Designing a minibinder against a RusA endodeoxyribonuclease

The target was a RusA family crossover junction endodeoxyribonuclease from Verrucomicrobium. Its site was largely helical, with hydrophobic side chains bordered by charged ones.

Target sequence: MNQRLSFFIPGVPAPGGSKRFVGIGKKTKRAILVDAAGQKNKDWRTAVGWAAHEHFKGEVLTGALRVTFTFFMPRPKGHHGKRGLLPSAPAFPITRPDALKLARSTEDALTGIVWRDDAQVVDGGQKKRYADSCSAGCLVEIEELASHPFDTAPNTTRANPHLI

Starting 92-residue minibinder: MSVSIEEAARFFERVRRKVLREVGKSLSKEEREKMDRQFKMLVEIYERWKRRMEREGNPDPTFEEFLESRSAKFLADYLEEWKEYLEEKKKQ

Folding the sequences together gives this model.
């Protein structure tokens, strides 16, 4: 049986390209202090790292993976009227950021925490939705895929636990 | 520089104390508890990473290697604090 795991990353999903990976300075130090205090400065890549380490305690995955991201985007305030969600409000988020860019940013931030290399992600996809019934964030679903017969090591004395 | 788990814990505690000096008065109880959990988790992150490096054939992984690793990439904002720590250790 393939191993499955999932966890939720709270925060407003954002695409890659942040300069924060390359720079440290007084502005960065203040961001660290404010972020560590649990305040409102929301760096998506930082949120991914914290959530991944909180929920994933195992060895870094090295095999083939199916990974699905479901991004829950905050609704603009203009989608609501006095009786709640306007009838004209779109069901799906069709504005920036792009779901593929969100998935790229999130996948990159998970690399080295959950799996060794992005190349391991051979299947899955991304969905973009409004956060109507939940907080903004990303549901990450990961499945370790069974080995193809050619990828299976020759049978030895070790039993295959998945056949029992 | 090779850093024991206990030394890393002391470093993260120094950073935690510095954060409390800067913003501690403005933190709610809930925010304080989240911060405390996050700093405790930093020790766990380093420990997991260090043990993995040792299993993978690096018997003496350095703290600099940790901070440049994918495990710690999300901590980029803490690198300035790390540089201060190393400079102080060198002065003894």
């Amino acid at each position: 049986m393939n191993q499955r795991l999932s966890f939720f990353i709270p925060g407003v999903p954002a695409p890659g390209g942040s300069k924060r990976f390359v720079g440290i300075g007084k502005k960065t130090k203040r961001a660290i202090l404010v972020d560590a205090a649990g305040q409102k400065n929301k760096d998506w890549r930082t949120a991914v790292g914290w959530a991944a380490h909180e929920h994933f305690k195992g060895e870094v995955l090295t095999g083939a993976l199916r990974v699905t991201f479901t991004f829950f985007m905050p609704r603009p305030k203009g989608h609501h009227g006095k009786r709640g969600l306007l009838p004209s409000a779109p069901a799906f988020p069709i504005t920036r950021p792009d779901a593929l860019k969100l998935a790229r940013s999130t996948e990159d931030a998970l690399t080295g925490i959950v799996w060794r290399d992005d190349a391991q992600v051979v299947d899955g996809g991304q969905k973009k939705r409004y956060a109507d019934s939940c907080s903004a964030g990303c549901l990450v679903e990961i499945e370790e895929l069974a080995s193809h017969p050619f990828d299976t090591a020759p049978n030895t004395t070790r039993a295959n636990p998945h056949l029992i | 520089m090779s850093v024991s788990i206990e030394e890393a814990a002391r470093f993260f505690e120094r950073v935690r104390r510095k954060v409390l000096r800067e913003v501690g008065k403005s933190l709610s109880k809930e925010e304080r508890e989240k911060m405390d959990r996050q700093f405790k988790m930093l020790v766990e992150i380093y420990e997991r990473w260090k043990r993995r490096m040792e299993r993978e054939g690096n018997p003496d992984p350095t703290f600099e290697e940790f901070l440049e690793s994918r495990s710690a990439k999300f901590l980029a904002d803490y690198l300035e604090e790390w540089k201060e720590y190393l400079e102080e250790k060198k002065k003894q």

Initially, the binder's second and third helices gathered around target Trp50 and His53, while its first and fourth approached target Lys29. All structures and binding effects here are computed estimates that only experiments could confirm.

1. It appeared that Arg48→Val/Lys73→Tyr/Asp77→Ile/Glu80→Asp left predicted affinity far below that of the starting design. Binder Arg48 had rested against target Lys57, binder Lys73 had paired with target Asp108, and binder Asp77 had touched target Ile32. The variant could not be placed reliably, so its new contacts were unknown.

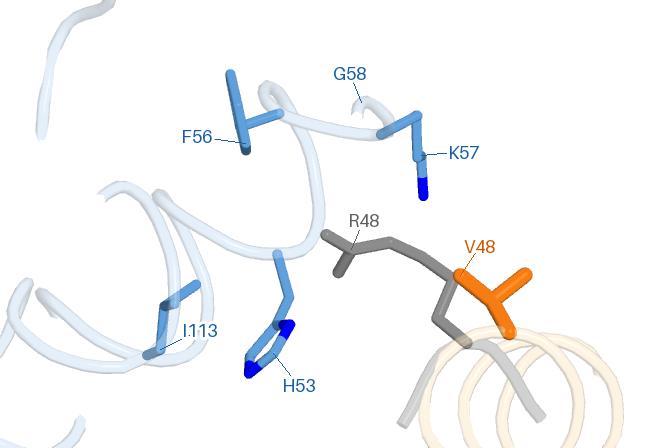
Arg48→Val on the earlier pose near target His53 and Lys57, with the old side chain gray, the new one orange and target residues blue. These views use one predicted model apiece and draw its polar contacts as dashes; a bond that most other predictions lack is treated as absent in the text.

2. Relative to the start, Arg55→Asp/Arg70→Ile made a much poorer predicted binder. Binder Arg55 and Arg70 had formed salt bridges with target Glu59 and Asp108, respectively. No dependable complex emerged, but aspartate might have repelled target Glu59.

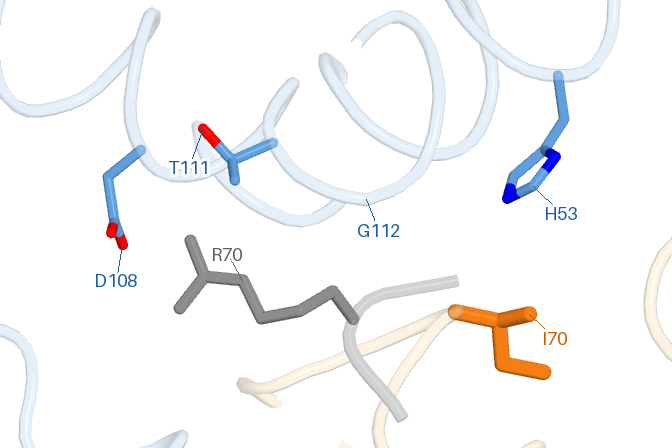
Arg70→Ile on the earlier pose, near target Asp108 and Thr111.

3. The computed effect of Lys73→Tyr/Phe74→Leu was sharply reduced target engagement. On helix 3, binder Phe74 had nestled among target Thr46, Gly49, Trp50 and His53. Leucine may have covered that surface less well than a flat ring, though the binding mode was uncertain and a salt-bridging lysine also went.

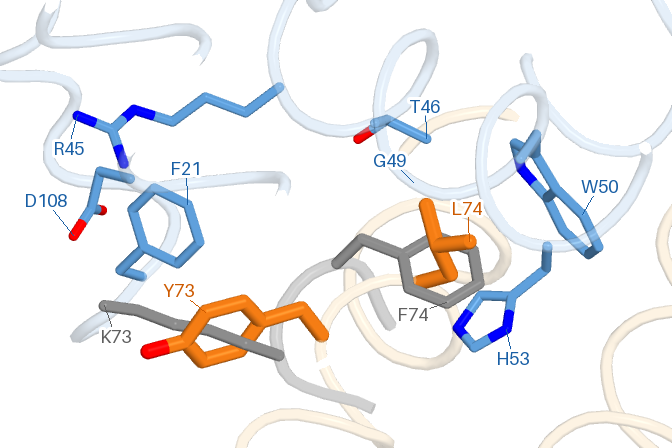
Lys73→Tyr/Phe74→Leu on the earlier pose, near target Trp50, His53 and Asp108.

4. The Gln38→Ser/Phe74→Ile/Leu75→Val/Tyr78→Phe edits severely compromised predicted affinity. Binder Gln38, Phe74 and, marginally, Leu75 had met target Trp50. Shrinking them together plausibly uncovered its ring, although no trustworthy arrangement showed this.

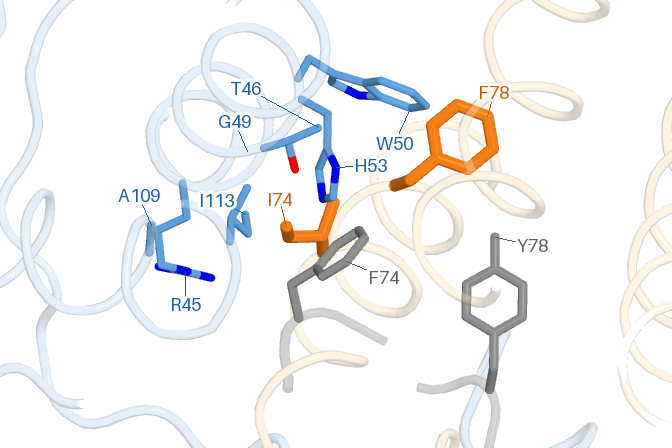
Phe74→Ile/Tyr78→Phe with target Thr46, Trp50 and His53.

5. The Arg48→Ser/Arg70→Gln variant, set against the start, was a far weaker predicted binder. The binder's arginines had reached target Lys57 and Asp108, respectively. Shorter, neutral replacements may have given up those contacts without compensation, but their placement was unresolved.

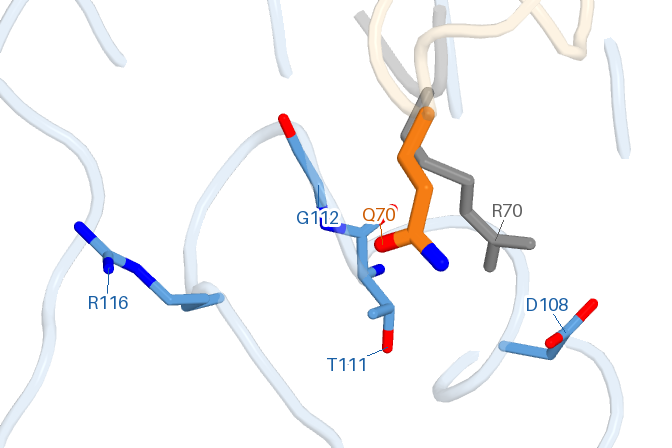
Arg70→Gln with target Asp108, Thr111 and Arg116.

6. It seemed that Ile45→Phe/Arg51→Lys/Arg55→Asp/Arg70→Ile left modelled affinity much lower. Binder Ile45 had leaned on target His53, where a bulkier ring might crowd, while binder Arg51 had no lasting partner. No clear complex formed, and the edits shared with variant 2 could have sufficed for the loss.

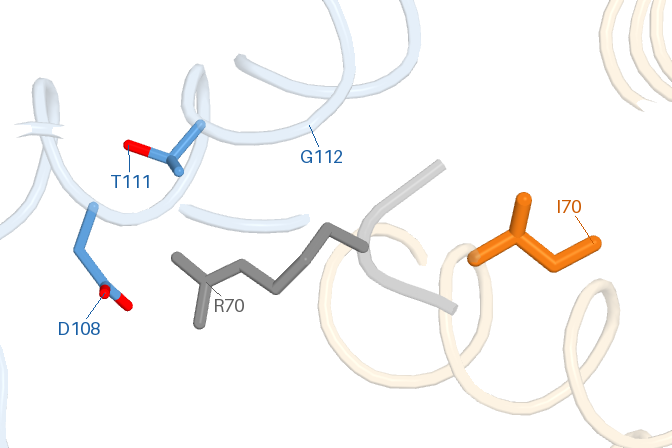
Arg70→Ile on the earlier pose, beside target Asp108, Thr111 and Gly112.

7. Compared with the start, Lys34→Leu/Met41→Tyr/Glu44→Pro/Arg70→Val gave a far poorer predicted binder. Binder Met41 had lain against target Trp50, His53 and Glu54, and binder Glu44 had paired with target Lys57. Proline removed that charge and may have distorted helix 2, though the new geometry was uncertain.

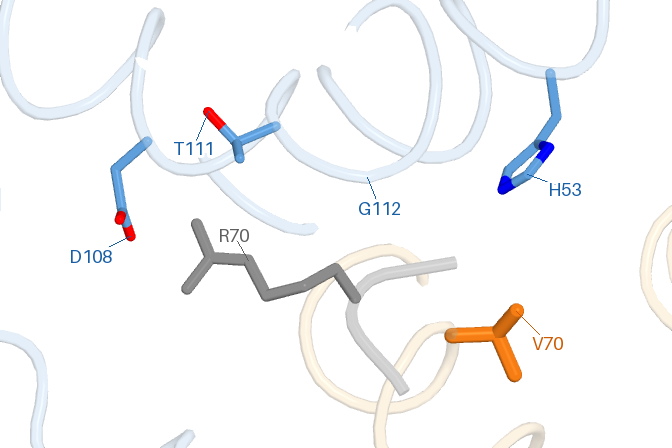
Arg70→Val on the earlier pose, near target His53 and Asp108.

8. With Met35→Leu/Gln38→Ile, computed target engagement was reduced. Binder Leu35 gained contact with target Ala37, while binder Ile38 kept glutamine's contact with target Trp50 and added Ala36. The extra packing did not explain the decline.

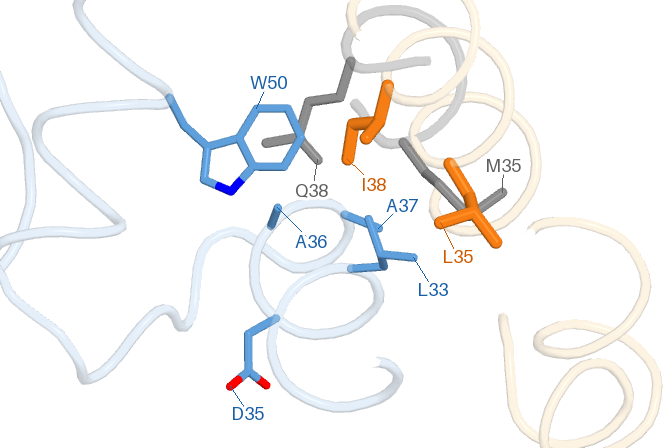
Met35→Leu/Gln38→Ile with target Ala36, Ala37 and Trp50.

9. The Ile45→Lys/Glu81→Asp edits greatly lowered predicted affinity. Lysine put a charge where binder Ile45 had met target His53, and aspartate shortened the acid that had reached target Lys29. Either could have mattered, since the variant found no settled position.

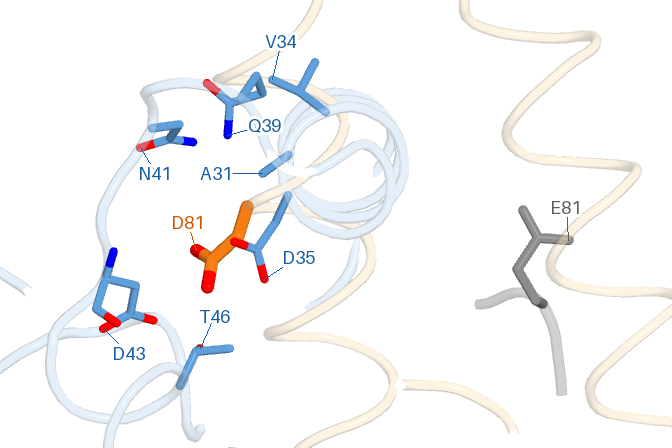
Glu81→Asp on the earlier pose, with target Ala31, Val34 and Asp35.

10. The Val23→Tyr/Gln38→Arg variant, set against the start, was a stronger predicted binder. On helix 1, binder Tyr23 reached target Arg30, Leu33 and Val34, where valine had made no steady contact. Binder Arg38 stayed against target Trp50, touched target Gly38 and hydrogen-bonded to the backbone of target Asp35. Longer reach may have helped at either position. Both edits were carried forward in the best design so far.

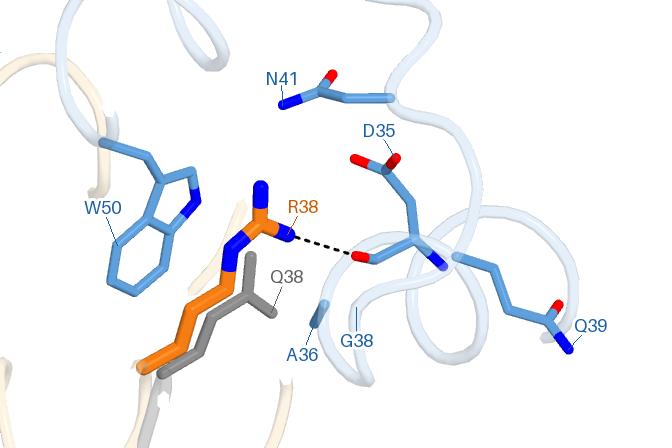
Gln38→Arg with target Asp35, Gly38 and Trp50.

11. It appeared that Arg38→Phe/Glu84→Lys left predicted affinity far below that of variant 10. Phenylalanine could not supply arginine's hydrogen bond, and binder Lys84 replaced the acidic partner of target Lys29 with a like charge. Both explanations remained tentative without a reliable complex.

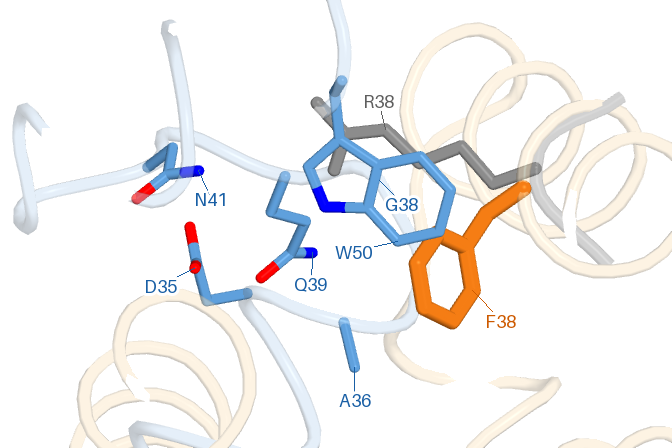
Arg38→Phe on the earlier pose, near target Asp35 and Trp50.

12. Relative to the best design so far, Glu31→Tyr/Leu75→Arg made a much poorer predicted binder. Binder Glu31 had only grazed the target, but the binder's loop residue Leu75 had settled against target Trp50. Arginine may have suited that hydrophobic contact badly, though its position was undetermined.

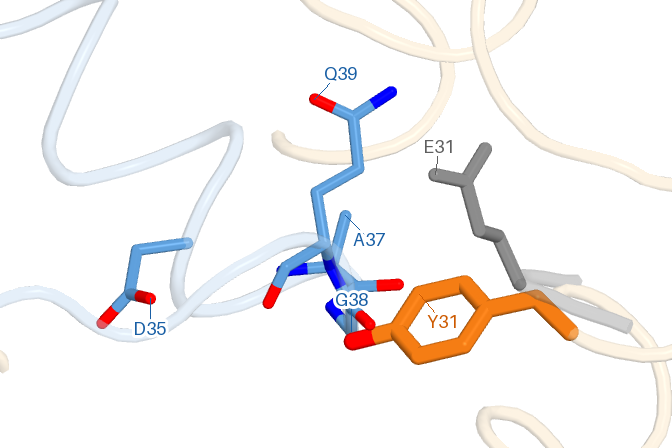
Glu31→Tyr on the earlier pose, near target Ala37 and Gln39.

13. The modelled effect of Met35→Glu/Arg70→Tyr/Leu75→Phe/Glu81→Gln was a large drop in engagement. The original side chains had contacted target Ala37, Asp108, Trp50 and Ile32, respectively. With such scattered changes and no credible bound structure, no single cause stood out.

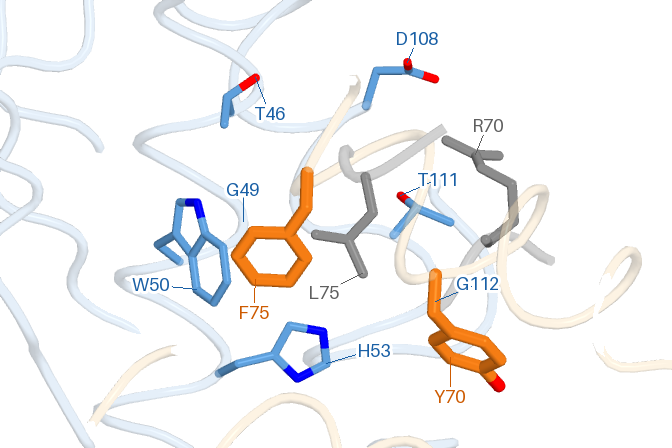
Arg70→Tyr/Leu75→Phe on the earlier pose, near target Trp50 and Asp108.

14. The Lys18→Leu/Met35→Leu/Asp77→Pro/Tyr78→Phe edits boosted predicted affinity over variant 10. The binder shifted, and previously idle positions engaged: its Leu18 met target Arg30, and its Pro77 met target Ile32, Leu33 and Ala36. Binder Phe78 pressed against target Leu33 and Ala37, whereas tyrosine had only skimmed the surface, and binder position 35 loosened its contact. Nonpolar side chains plausibly suited this largely hydrophobic stretch. All four edits were kept.

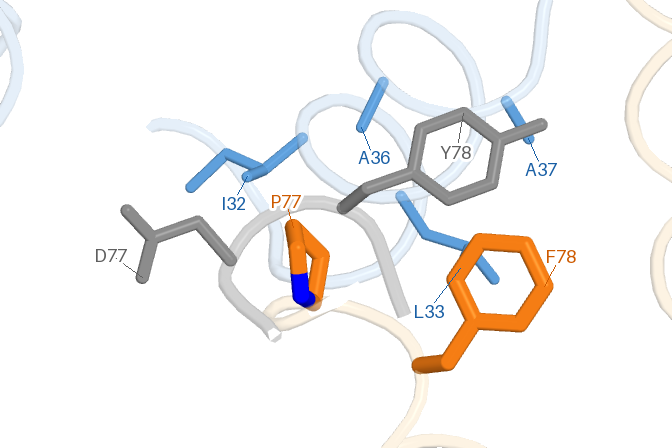
Asp77→Pro/Tyr78→Phe near target Ile32, Leu33 and Ala37, with the old binder laid onto the new pose.

15. The Lys34→Ser/Arg38→Ser variant, set against variant 14, was a weaker predicted binder. Binder Ser34 only brushed target Gln39, on which lysine had rested. Binder Ser38 still touched target Trp50 but lacked arginine's hydrogen bond to target Asn41 and salt bridge to target Glu54, a likely part of the cost.

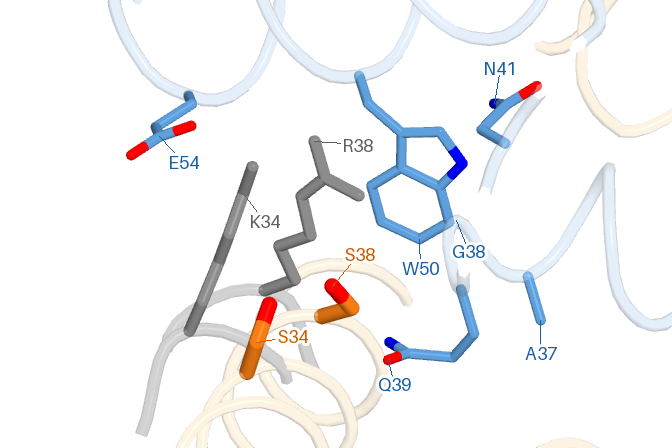
Lys34→Ser/Arg38→Ser with target Gln39, Asn41, Trp50 and Glu54.

16. It seemed that Met41→Leu/Arg70→Leu left predicted affinity higher than in variant 14. Binder Leu41 retained methionine's contacts with target Trp50, His53 and Glu54. Binder Leu70 exchanged arginine's bonds to target Asp108 for hydrophobic contact with target Ile164. The binder shifted again, and its Tyr23 gained a hydrogen bond to target Thr28, so the benefit may have come from the overall fit. Both edits were kept.

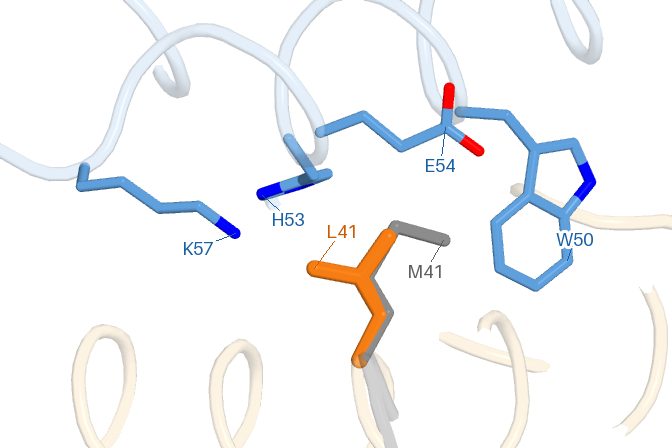
Met41→Leu near target Trp50, His53 and Glu54, with the old binder laid onto the new pose.

Variant 16, which also carried the edits of variants 10 and 14, was the best overall and was predicted to bind far better than the start.

Final sequence: MSVSIEEAARFFERVRRLVLREYGKSLSKEEREKLDRRFKLLVEIYERWKRRMEREGNPDPTFEEFLESLSAKFLAPFLEEWKEYLEEKKKQ

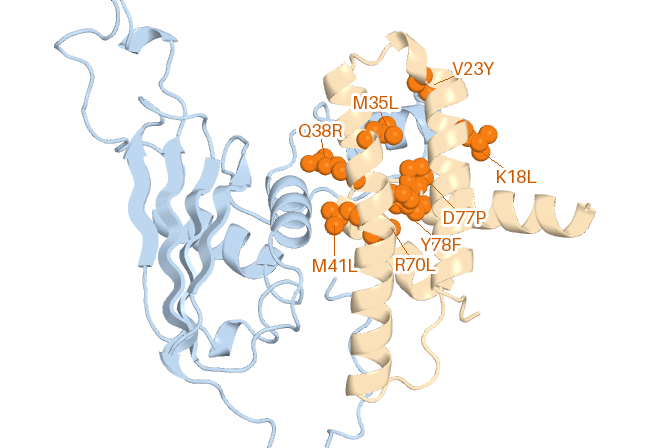
The final complex, with the target pale blue, the binder pale orange and side chains differing from the start as orange spheres.

The predictions favored a hydrophobic center, with binder Leu41, Leu42, Ile45 and Phe74 covering the patch around target Trp50 and His53. At its edge they favored a long, hydrogen-bonding arginine at binder position 38, paired with target Glu54. The target stretch from Arg30 to Val34 suited nonpolar or aromatic side chains at binder positions 18, 19, 23, 77 and 78. The target's tail, including Pro161 and Ile164, offered further packing to binder Trp49, Phe66 and Leu70.

Around the rim, the predictions favored complementary charges: binder Glu22, Glu81 and Glu84 near target Lys29 and Arg30, binder Glu44 at target Lys57, and binder Arg51 and Arg55 at target Glu59. They disfavored variants that reversed rim charges, removed the ring of binder Phe74, put proline in helix 2, or charged binder positions 45 or 75. Every edit came with others, so these preferences remained inferences. Context may have mattered too, since binder Arg70 was replaced in several much weaker predicted binders and also in the best.